User: What chemical problem does this site on 4a-hydroxytetrahydrobiopterin dehydratase from Parachlamydia acanthamoebae pose for a nanobody?

The target sequence is MDSQKGIKDLAQNDLSERAVVFQPLSKDQINHLILELGPNWSIDTTFTHIEKQLSFSNYMEGVDLVNWLARQAEEHNHHPDIYLGYKKMTLLLTTHNISALSLADFILAAKIEKYLSEHFN

The starting nanobody is EVQLVESGGGLVQPGGSLRLSCAASGRTSSLYMMAWFRQAPGQEREFVAGILLRLNIPLYADSVRGRFTNSRDNSKNTLYLQMNSLRAEDTAVYYCAAKRDNSYGDWFKAEYLDYWGQGTLVTVSS

In silico complex, binder last:
Amino acid sequence: MDSQKGIKDLAQNDLSERAVVFQPLSKDQINHLILELGPNWSIDTTFTHIEKQLSFSNYMEGVDLVNWLARQAEEHNHHPDIYLGYKKMTLLLTTHNISALSLADFILAAKIEKYLSEHFN
Amino acid sequence: EVQLVESGGGLVQPGGSLRLSCAASGRTSSLYMMAWFRQAPGQEREFVAGILLRLNIPLYADSVRGRFTNSRDNSKNTLYLQMNSLRAEDTAVYYCAAKRDNSYGDWFKAEYLDYWGQGTLVTVSS
């Protein structure tokens, strides 16, 4: 699928080059990037964050994902908001210090999609 | 095959301006990104500025943001770099580079770029 190709290209990038990937994006750029991620991510009405909702067959799958996300967030110094409930999760990505979306948010979202495809489904 | 040809380098005084051009030819429809890298004597090639072609997203290294501006002319397959407020530390050979769709590796590291031009010298000196 075209979204899998875009996810692969985005996911290859290192977030440690923070200045270049943390610049704010325009609405048109955000709309193009969400197509690369596919239908499982949504944009808020103010175009400041993207969101994914997940469901799990058991509670520990969610806990395992939280632990992986925490290690990614610390390694790349870019932290999603994670809301873990009973066998469900909401992920919210934004670039907090600019109160906007940047490439870093979409790169991290692509890394999450790659992890999910490799470890589930 | 993709061929990249830079032009526009030269000698300029501090505070001055220069505009670089990179003309791309060949199988340019397969390109994901075009970029400018630079190399000063004794240093590695470093990312300066670039553009994600399909997404039309400009990218700038922190050292040049606010002073340098990307633009392109799709009808000519040409990437431009407008360099304003030039400083001595901008002195380098500037290279145009490009990355193919589905090519391996990070966008901002020279080792992962697929095509390179010959370079154009920019000297900022009194």

Expert: The site mixes greasy helical surfaces with charged side chains and polar loops, so a binder must cover hydrocarbon without stranding polar groups. At the start, the nanobody's CDR2 lies against target Leu25, Gln29 and Leu33, while CDR3 runs past target Asp9, Gln12 and Asp14 and reaches Leu10 and Val20. Numbering is sequential along each chain, with no antibody scheme. All structures and outcomes here are computed, and none has been tested experimentally.

User: What happens in the first trial, with L55S and D101R?

Expert: The pair is predicted to boost binding and becomes the baseline. In CDR2, Leu55 rests against target His32, Leu33 and Glu36, whereas serine only grazes Gln29 and His32. In CDR3, arginine replaces an aspartate lying close to target Asp9. Binder Trp107 gains contact with target Ile107 and trades a hydrogen bond to Asn13 for one to the Asp9 backbone. Relief of charge repulsion may help, but neither substitution can be credited alone.

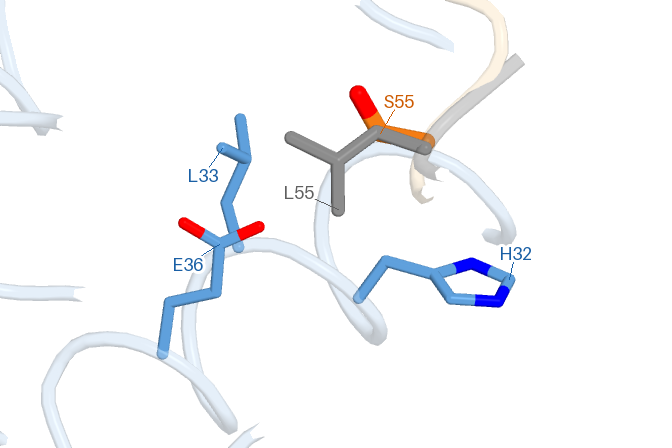
L55S is shown near target His32, Leu33 and Glu36, with the old side chain gray, the new one orange and target residues blue. Throughout, dashed lines are the polar contacts of just the one model drawn; the text follows the consensus of the predictions, so the two can differ.

User: What about L59Y in CDR2?

Expert: Predicted affinity falls sharply. Leu59 lightly touches target Val20 and Leu103, while the tyrosine variant cannot be placed reliably. A large ring with a hydroxyl may suit this greasy spot poorly.

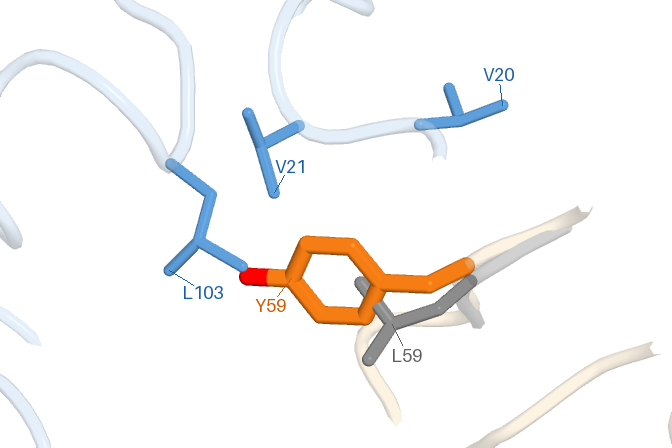
L59Y is overlaid on the earlier design's pose beside target Val20, Val21 and Leu103.

User: And the isomer, L59I?

Expert: It is predicted to destabilize the complex greatly. Isoleucine sits more snugly against target Val20 and Leu103, but binder Trp107 loses target Leu10, Ile107 and its hydrogen bond to the Asp9 backbone. Closer contact here seems to come at the expense of CDR3.

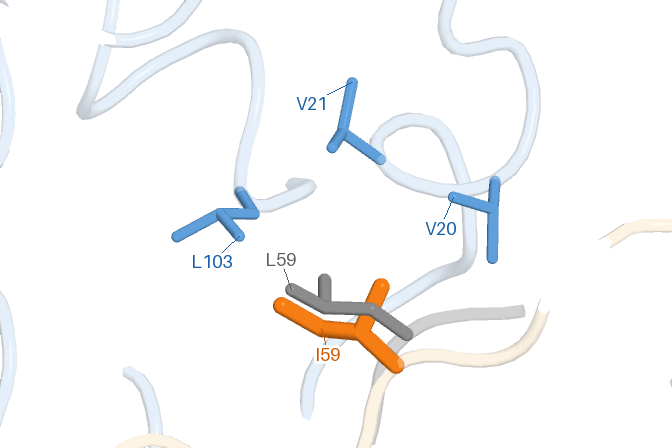
L59I is shown with target Val20, Val21 and Leu103.

User: How does the smaller L59V fare?

Expert: Predicted affinity decreases steeply, so Leu59 stays. Its light contacts with target Val20 and Leu103 give way to an uncertain binding geometry. Valine, like isoleucine, branches next to the backbone, so shape may matter as well as greasiness.

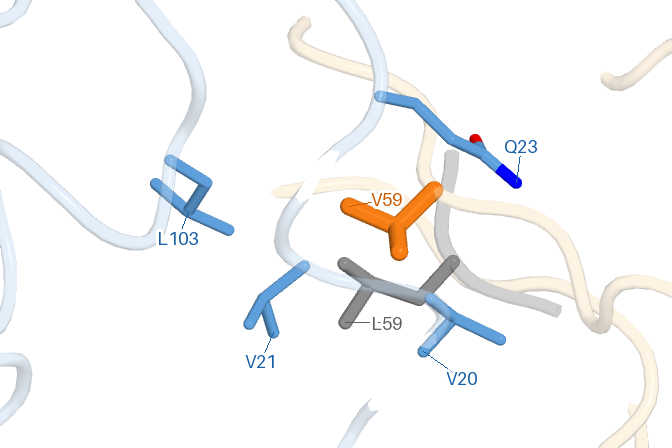
L59V appears beside target Val20, Val21, Gln23 and Leu103.

User: What does Y104G do in CDR3?

Expert: It is predicted to boost binding greatly and becomes the baseline. Tyr104 merely brushes target Gln12, while glycine lies lightly along Lys8, Asp9 and Gln12. Binder Asp106 gains a salt bridge to target Arg18, Trp107 regains its backbone hydrogen bond to Asn13, and Tyr32 meets Glu36, though Leu52 leaves target Leu103. Glycine's small size and backbone freedom probably let the loop settle.

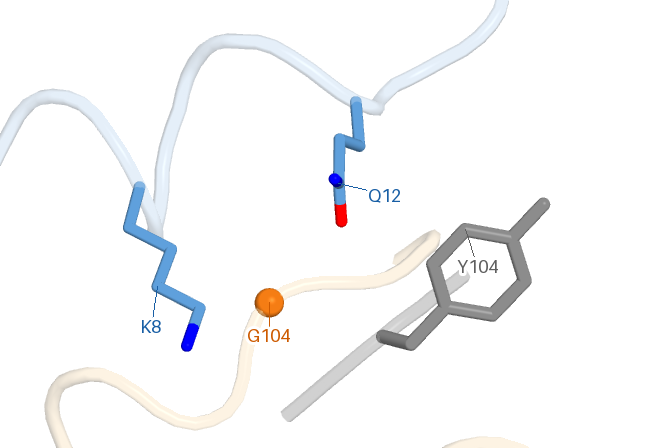
Y104G is shown with target Lys8 and Gln12.

User: What follows from R54S in CDR2?

Expert: Predicted affinity is about unchanged, and the baseline stays. Both residues only skim target His32. Arg54's starting salt bridge to target Glu36 is already absent, so there seems little to lose.

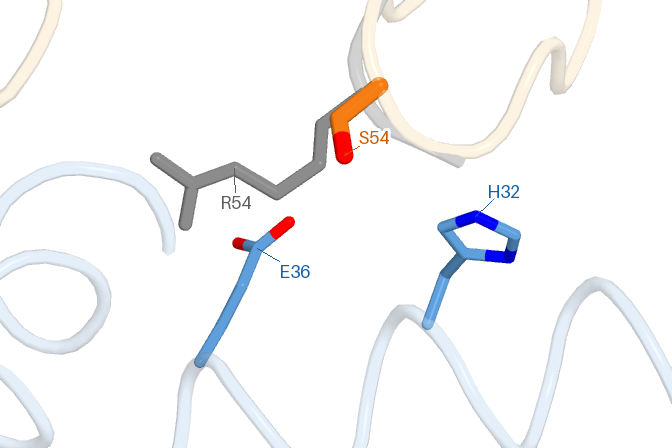
R54S appears near target His32 and Glu36.

User: Suppose P58D and L59Y go in together?

Expert: They are predicted to diminish binding severely. In the baseline, Pro58 grazes target Val20 and Gln29 and Leu59 rests on Val20, but the variant has no dependable placement. L59Y is already unfavorable alone on an earlier baseline, so the aspartate's share is unknown.

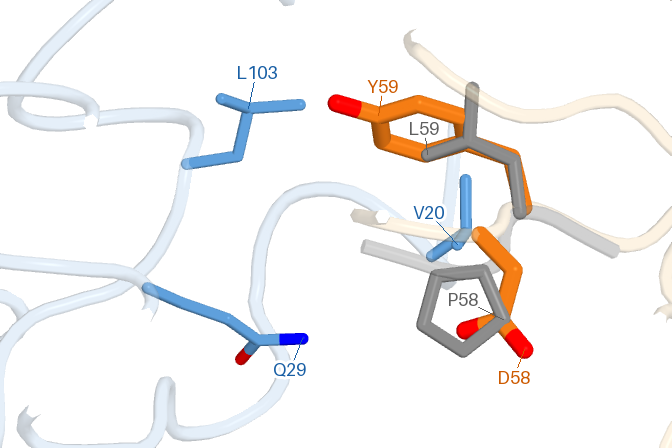
L59Y and P58D are shown with target Val20, Gln29 and Leu103.

User: What about F108I in CDR3?

Expert: Predicted affinity falls a long way. Phe108 covers target Arg18, Val20 and Val21, whereas isoleucine keeps Val20 and shifts toward Glu17. Despite new contacts elsewhere, binder Tyr32 loses target Glu36 and Ile57 loses Leu25. The broad ring probably spans this patch in a way that a compact branched chain cannot.

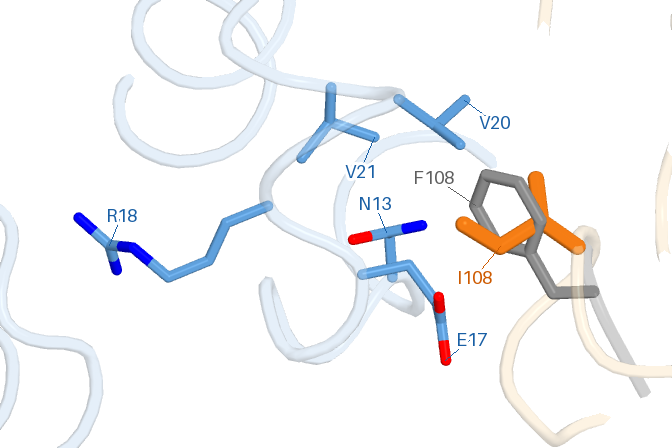
F108I is drawn among target Asn13, Glu17, Arg18, Val20 and Val21.

User: How does L59F compare?

Expert: It is predicted to diminish binding, though with some doubt, and is not kept. Phenylalanine retains leucine's contact with target Val20 and adds Leu103. The contacts do not explain the likely loss, but as with isoleucine, touching more brings no advantage.

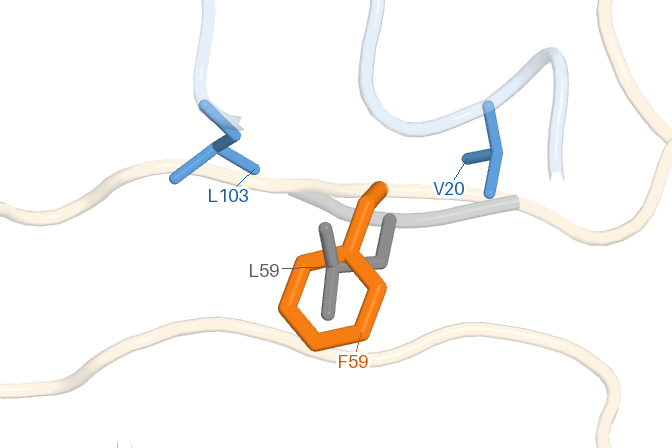
L59F is shown beside target Val20 and Leu103.

User: And G104Q?

Expert: This substitution is predicted to destabilize the complex strongly. Glutamine brushes only target Gln12, giving up glycine's approach to Lys8 and Asp9. The salt bridge from binder Asp106 to target Arg18 disappears, along with Tyr32's contact with Glu36. The pattern resembles that with tyrosine, suggesting that a sizable side chain here keeps the loop from seating.

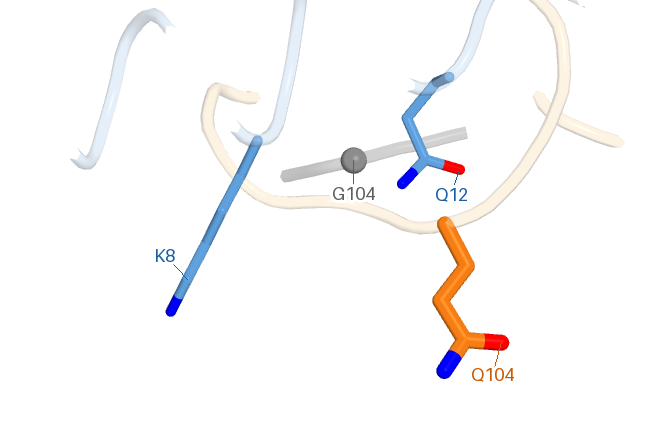
G104Q appears with target Lys8 and Gln12.

User: What do R54N and P58L do together?

Expert: Predicted affinity decreases greatly. Asn54 skims target His32 and adds a faint touch on Glu36, while Leu58 grazes Gln29 without proline's touch on Val20. These small shifts do not explain the drop. Proline may brace CDR2, but this trial cannot separate the substitutions.

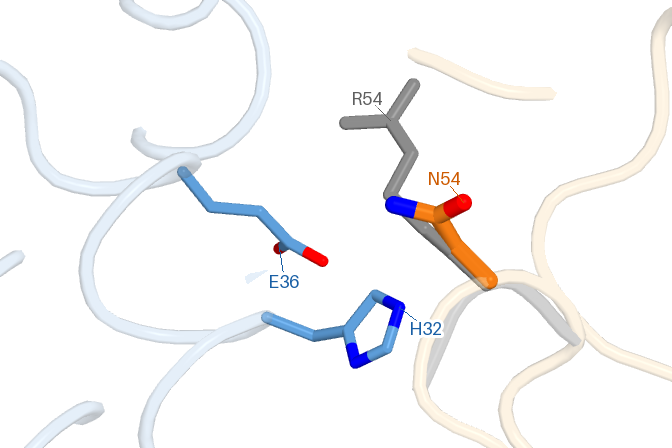
R54N is shown near target His32 and Glu36.

User: What is the result of N102G in CDR3?

Expert: Predicted affinity rises, and this becomes the baseline. Asn102 leans on target Lys8 and hydrogen-bonds through its backbone to Asp9. Glycine makes backbone hydrogen bonds to both, and binder Gly104 gains one to Asp9. Removing the side chain seems to let the main chain fit more closely along this helix.

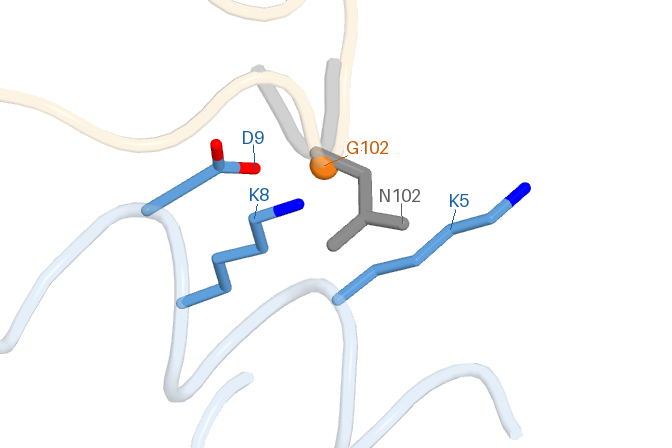
N102G is drawn with target Lys5, Lys8 and Asp9.

User: What about the charge reversal R100D, also in CDR3?

Expert: Predicted affinity holds roughly steady, so Arg100 stays. Either residue makes only glancing contact with target Asp9, probably too remote for its charge to matter much.

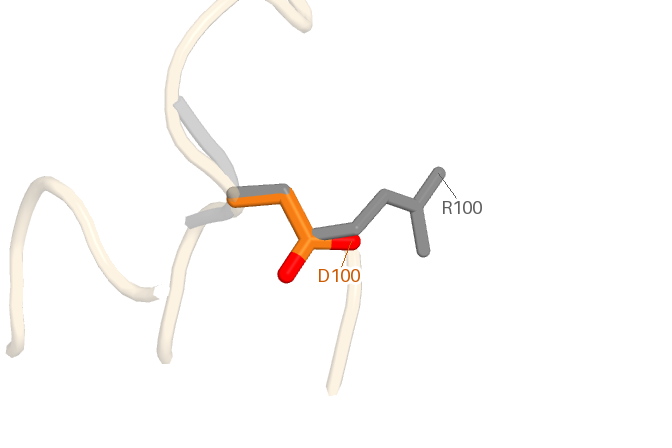
R100D is shown with no target residue close enough to be drawn.

User: What happens with I57S in CDR2?

Expert: It is predicted to diminish binding drastically. Ile57 nestles among target Leu25, Gln29, Leu33 and Leu103, and with serine no trustworthy complex emerges. A small polar side chain presumably leaves this largely hydrophobic patch unfilled.

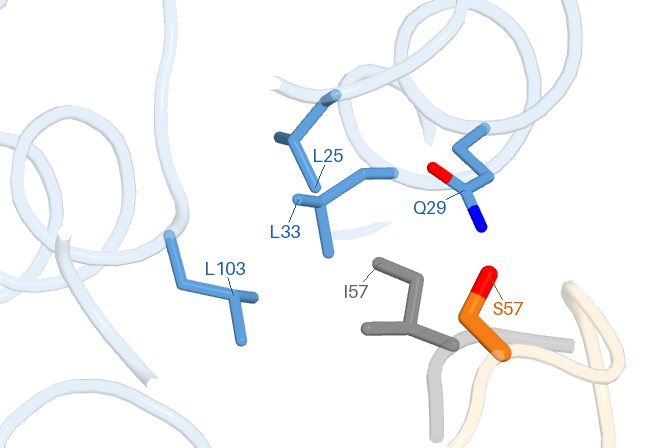
I57S is overlaid on the earlier design's pose among target Leu25, Gln29, Leu33 and Leu103.

User: And I57L?

Expert: Predicted affinity falls, and Ile57 stays. Leucine keeps target Leu25, Gln29 and Leu103 but misses Leu33. Binder Asp106 loses its salt bridge to target Arg18 and lies near the like-charged Asp14, while Trp107 loses target Ile107 and Phe108 loses Arg18. The branching pattern apparently affects how the whole nanobody sits.

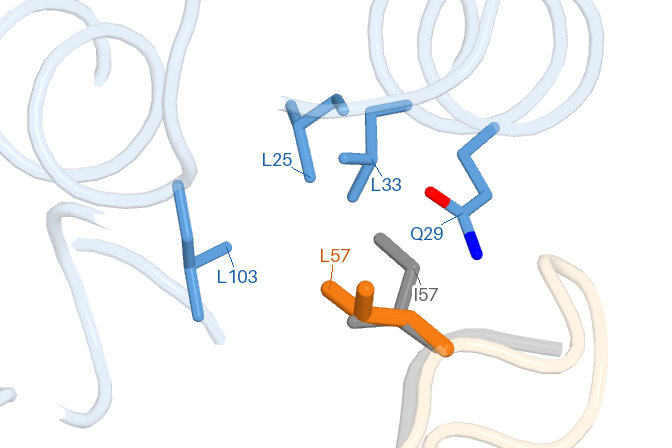
L57 replaces I57 in this view of I57L with target Leu25, Gln29, Leu33 and Leu103.

User: How does Y32H in CDR1 fare?

Expert: Predicted affinity stays much the same, and the baseline is retained. Tyr32 contacts target Asp9 and Glu36 and hydrogen-bonds to the latter, while histidine keeps only Asp9. The link to Glu36 therefore looks dispensable.

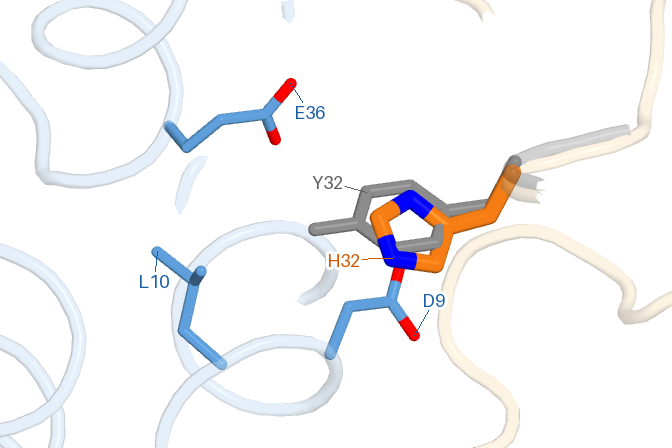
Y32H appears with target Asp9, Leu10 and Glu36.

User: What about Y32W with G104Y?

Expert: The pair is predicted to destabilize the complex and is not kept. Trp32 adds contact with target Leu10 but lacks the hydrogen bond to Glu36. Tyr104 only brushes target Gln12, and the backbone hydrogen bonds from binder positions 103 and 104 to Asp9 vanish. Binder Arg54 and Arg101 gain salt bridges to target Asp2 and Glu36, but Asp106 loses Arg18. Earlier trials make Tyr104 the likelier cause, although tryptophan's own effect is unknown.

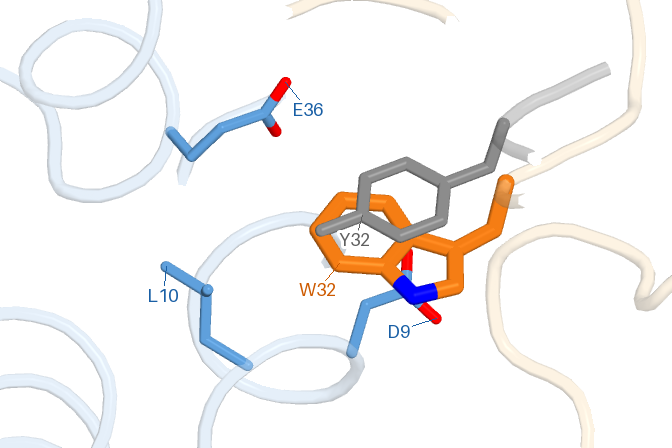
Y32W is shown with target Asp9, Leu10 and Glu36.

User: Which design is best overall?

Expert: The baseline carrying L55S, D101R, N102G and Y104G. Its predicted affinity is far above that of the start, and its interface is modelled with confidence.

Its sequence is EVQLVESGGGLVQPGGSLRLSCAASGRTSSLYMMAWFRQAPGQEREFVAGILLRSNIPLYADSVRGRFTNSRDNSKNTLYLQMNSLRAEDTAVYYCAAKRRGSGGDWFKAEYLDYWGQGTLVTVSS

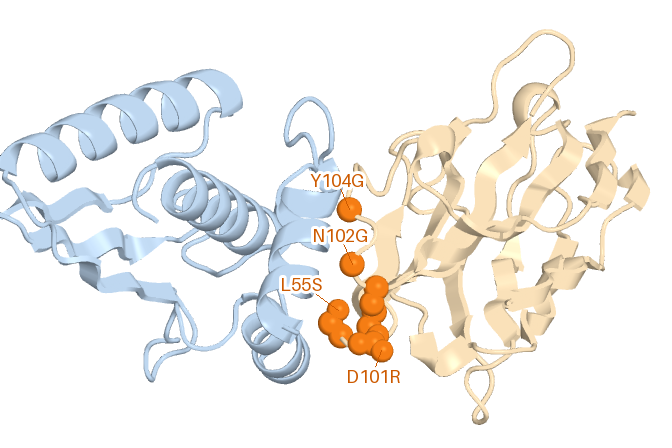
The whole final complex shows the target in pale blue and the binder in pale orange, with side chains that differ from the start as orange spheres.

User: What does this target want from a binder?

Expert: The predictions favor a close-lying CDR3 backbone alongside well-fitted hydrophobic side chains. Glycines at binder positions 102 and 104 suit a stretch whose main chain hydrogen-bonds to target Lys8, Asp9 and Gln12. Binder Asp106 pairs with target Arg18, and Trp107 lies against target Leu10, Asn13, Leu103 and Ile107, though neither is substituted in these trials. Phe108 supplies a broad ring over target Arg18, Val20 and Val21.

In CDR2, the predictions favor isoleucine at 57 for the patch around target Leu25 and Leu33, and leucine at 59 against Val20. Ser55 and Arg101 are supported only as a pair, and Arg101 ends up near the like-charged target Lys5. Binder positions 32, 54 and 100 tolerate the single substitutions tried.

The predictions argue against large side chains at 104, serine or leucine at 57, isoleucine at 108, and beta-branched residues, tyrosine or probably phenylalanine at 59. Both pairs that replace Pro58 also fare poorly. Extra contact at one position is no guide by itself, because it can coincide with losses elsewhere in the interface.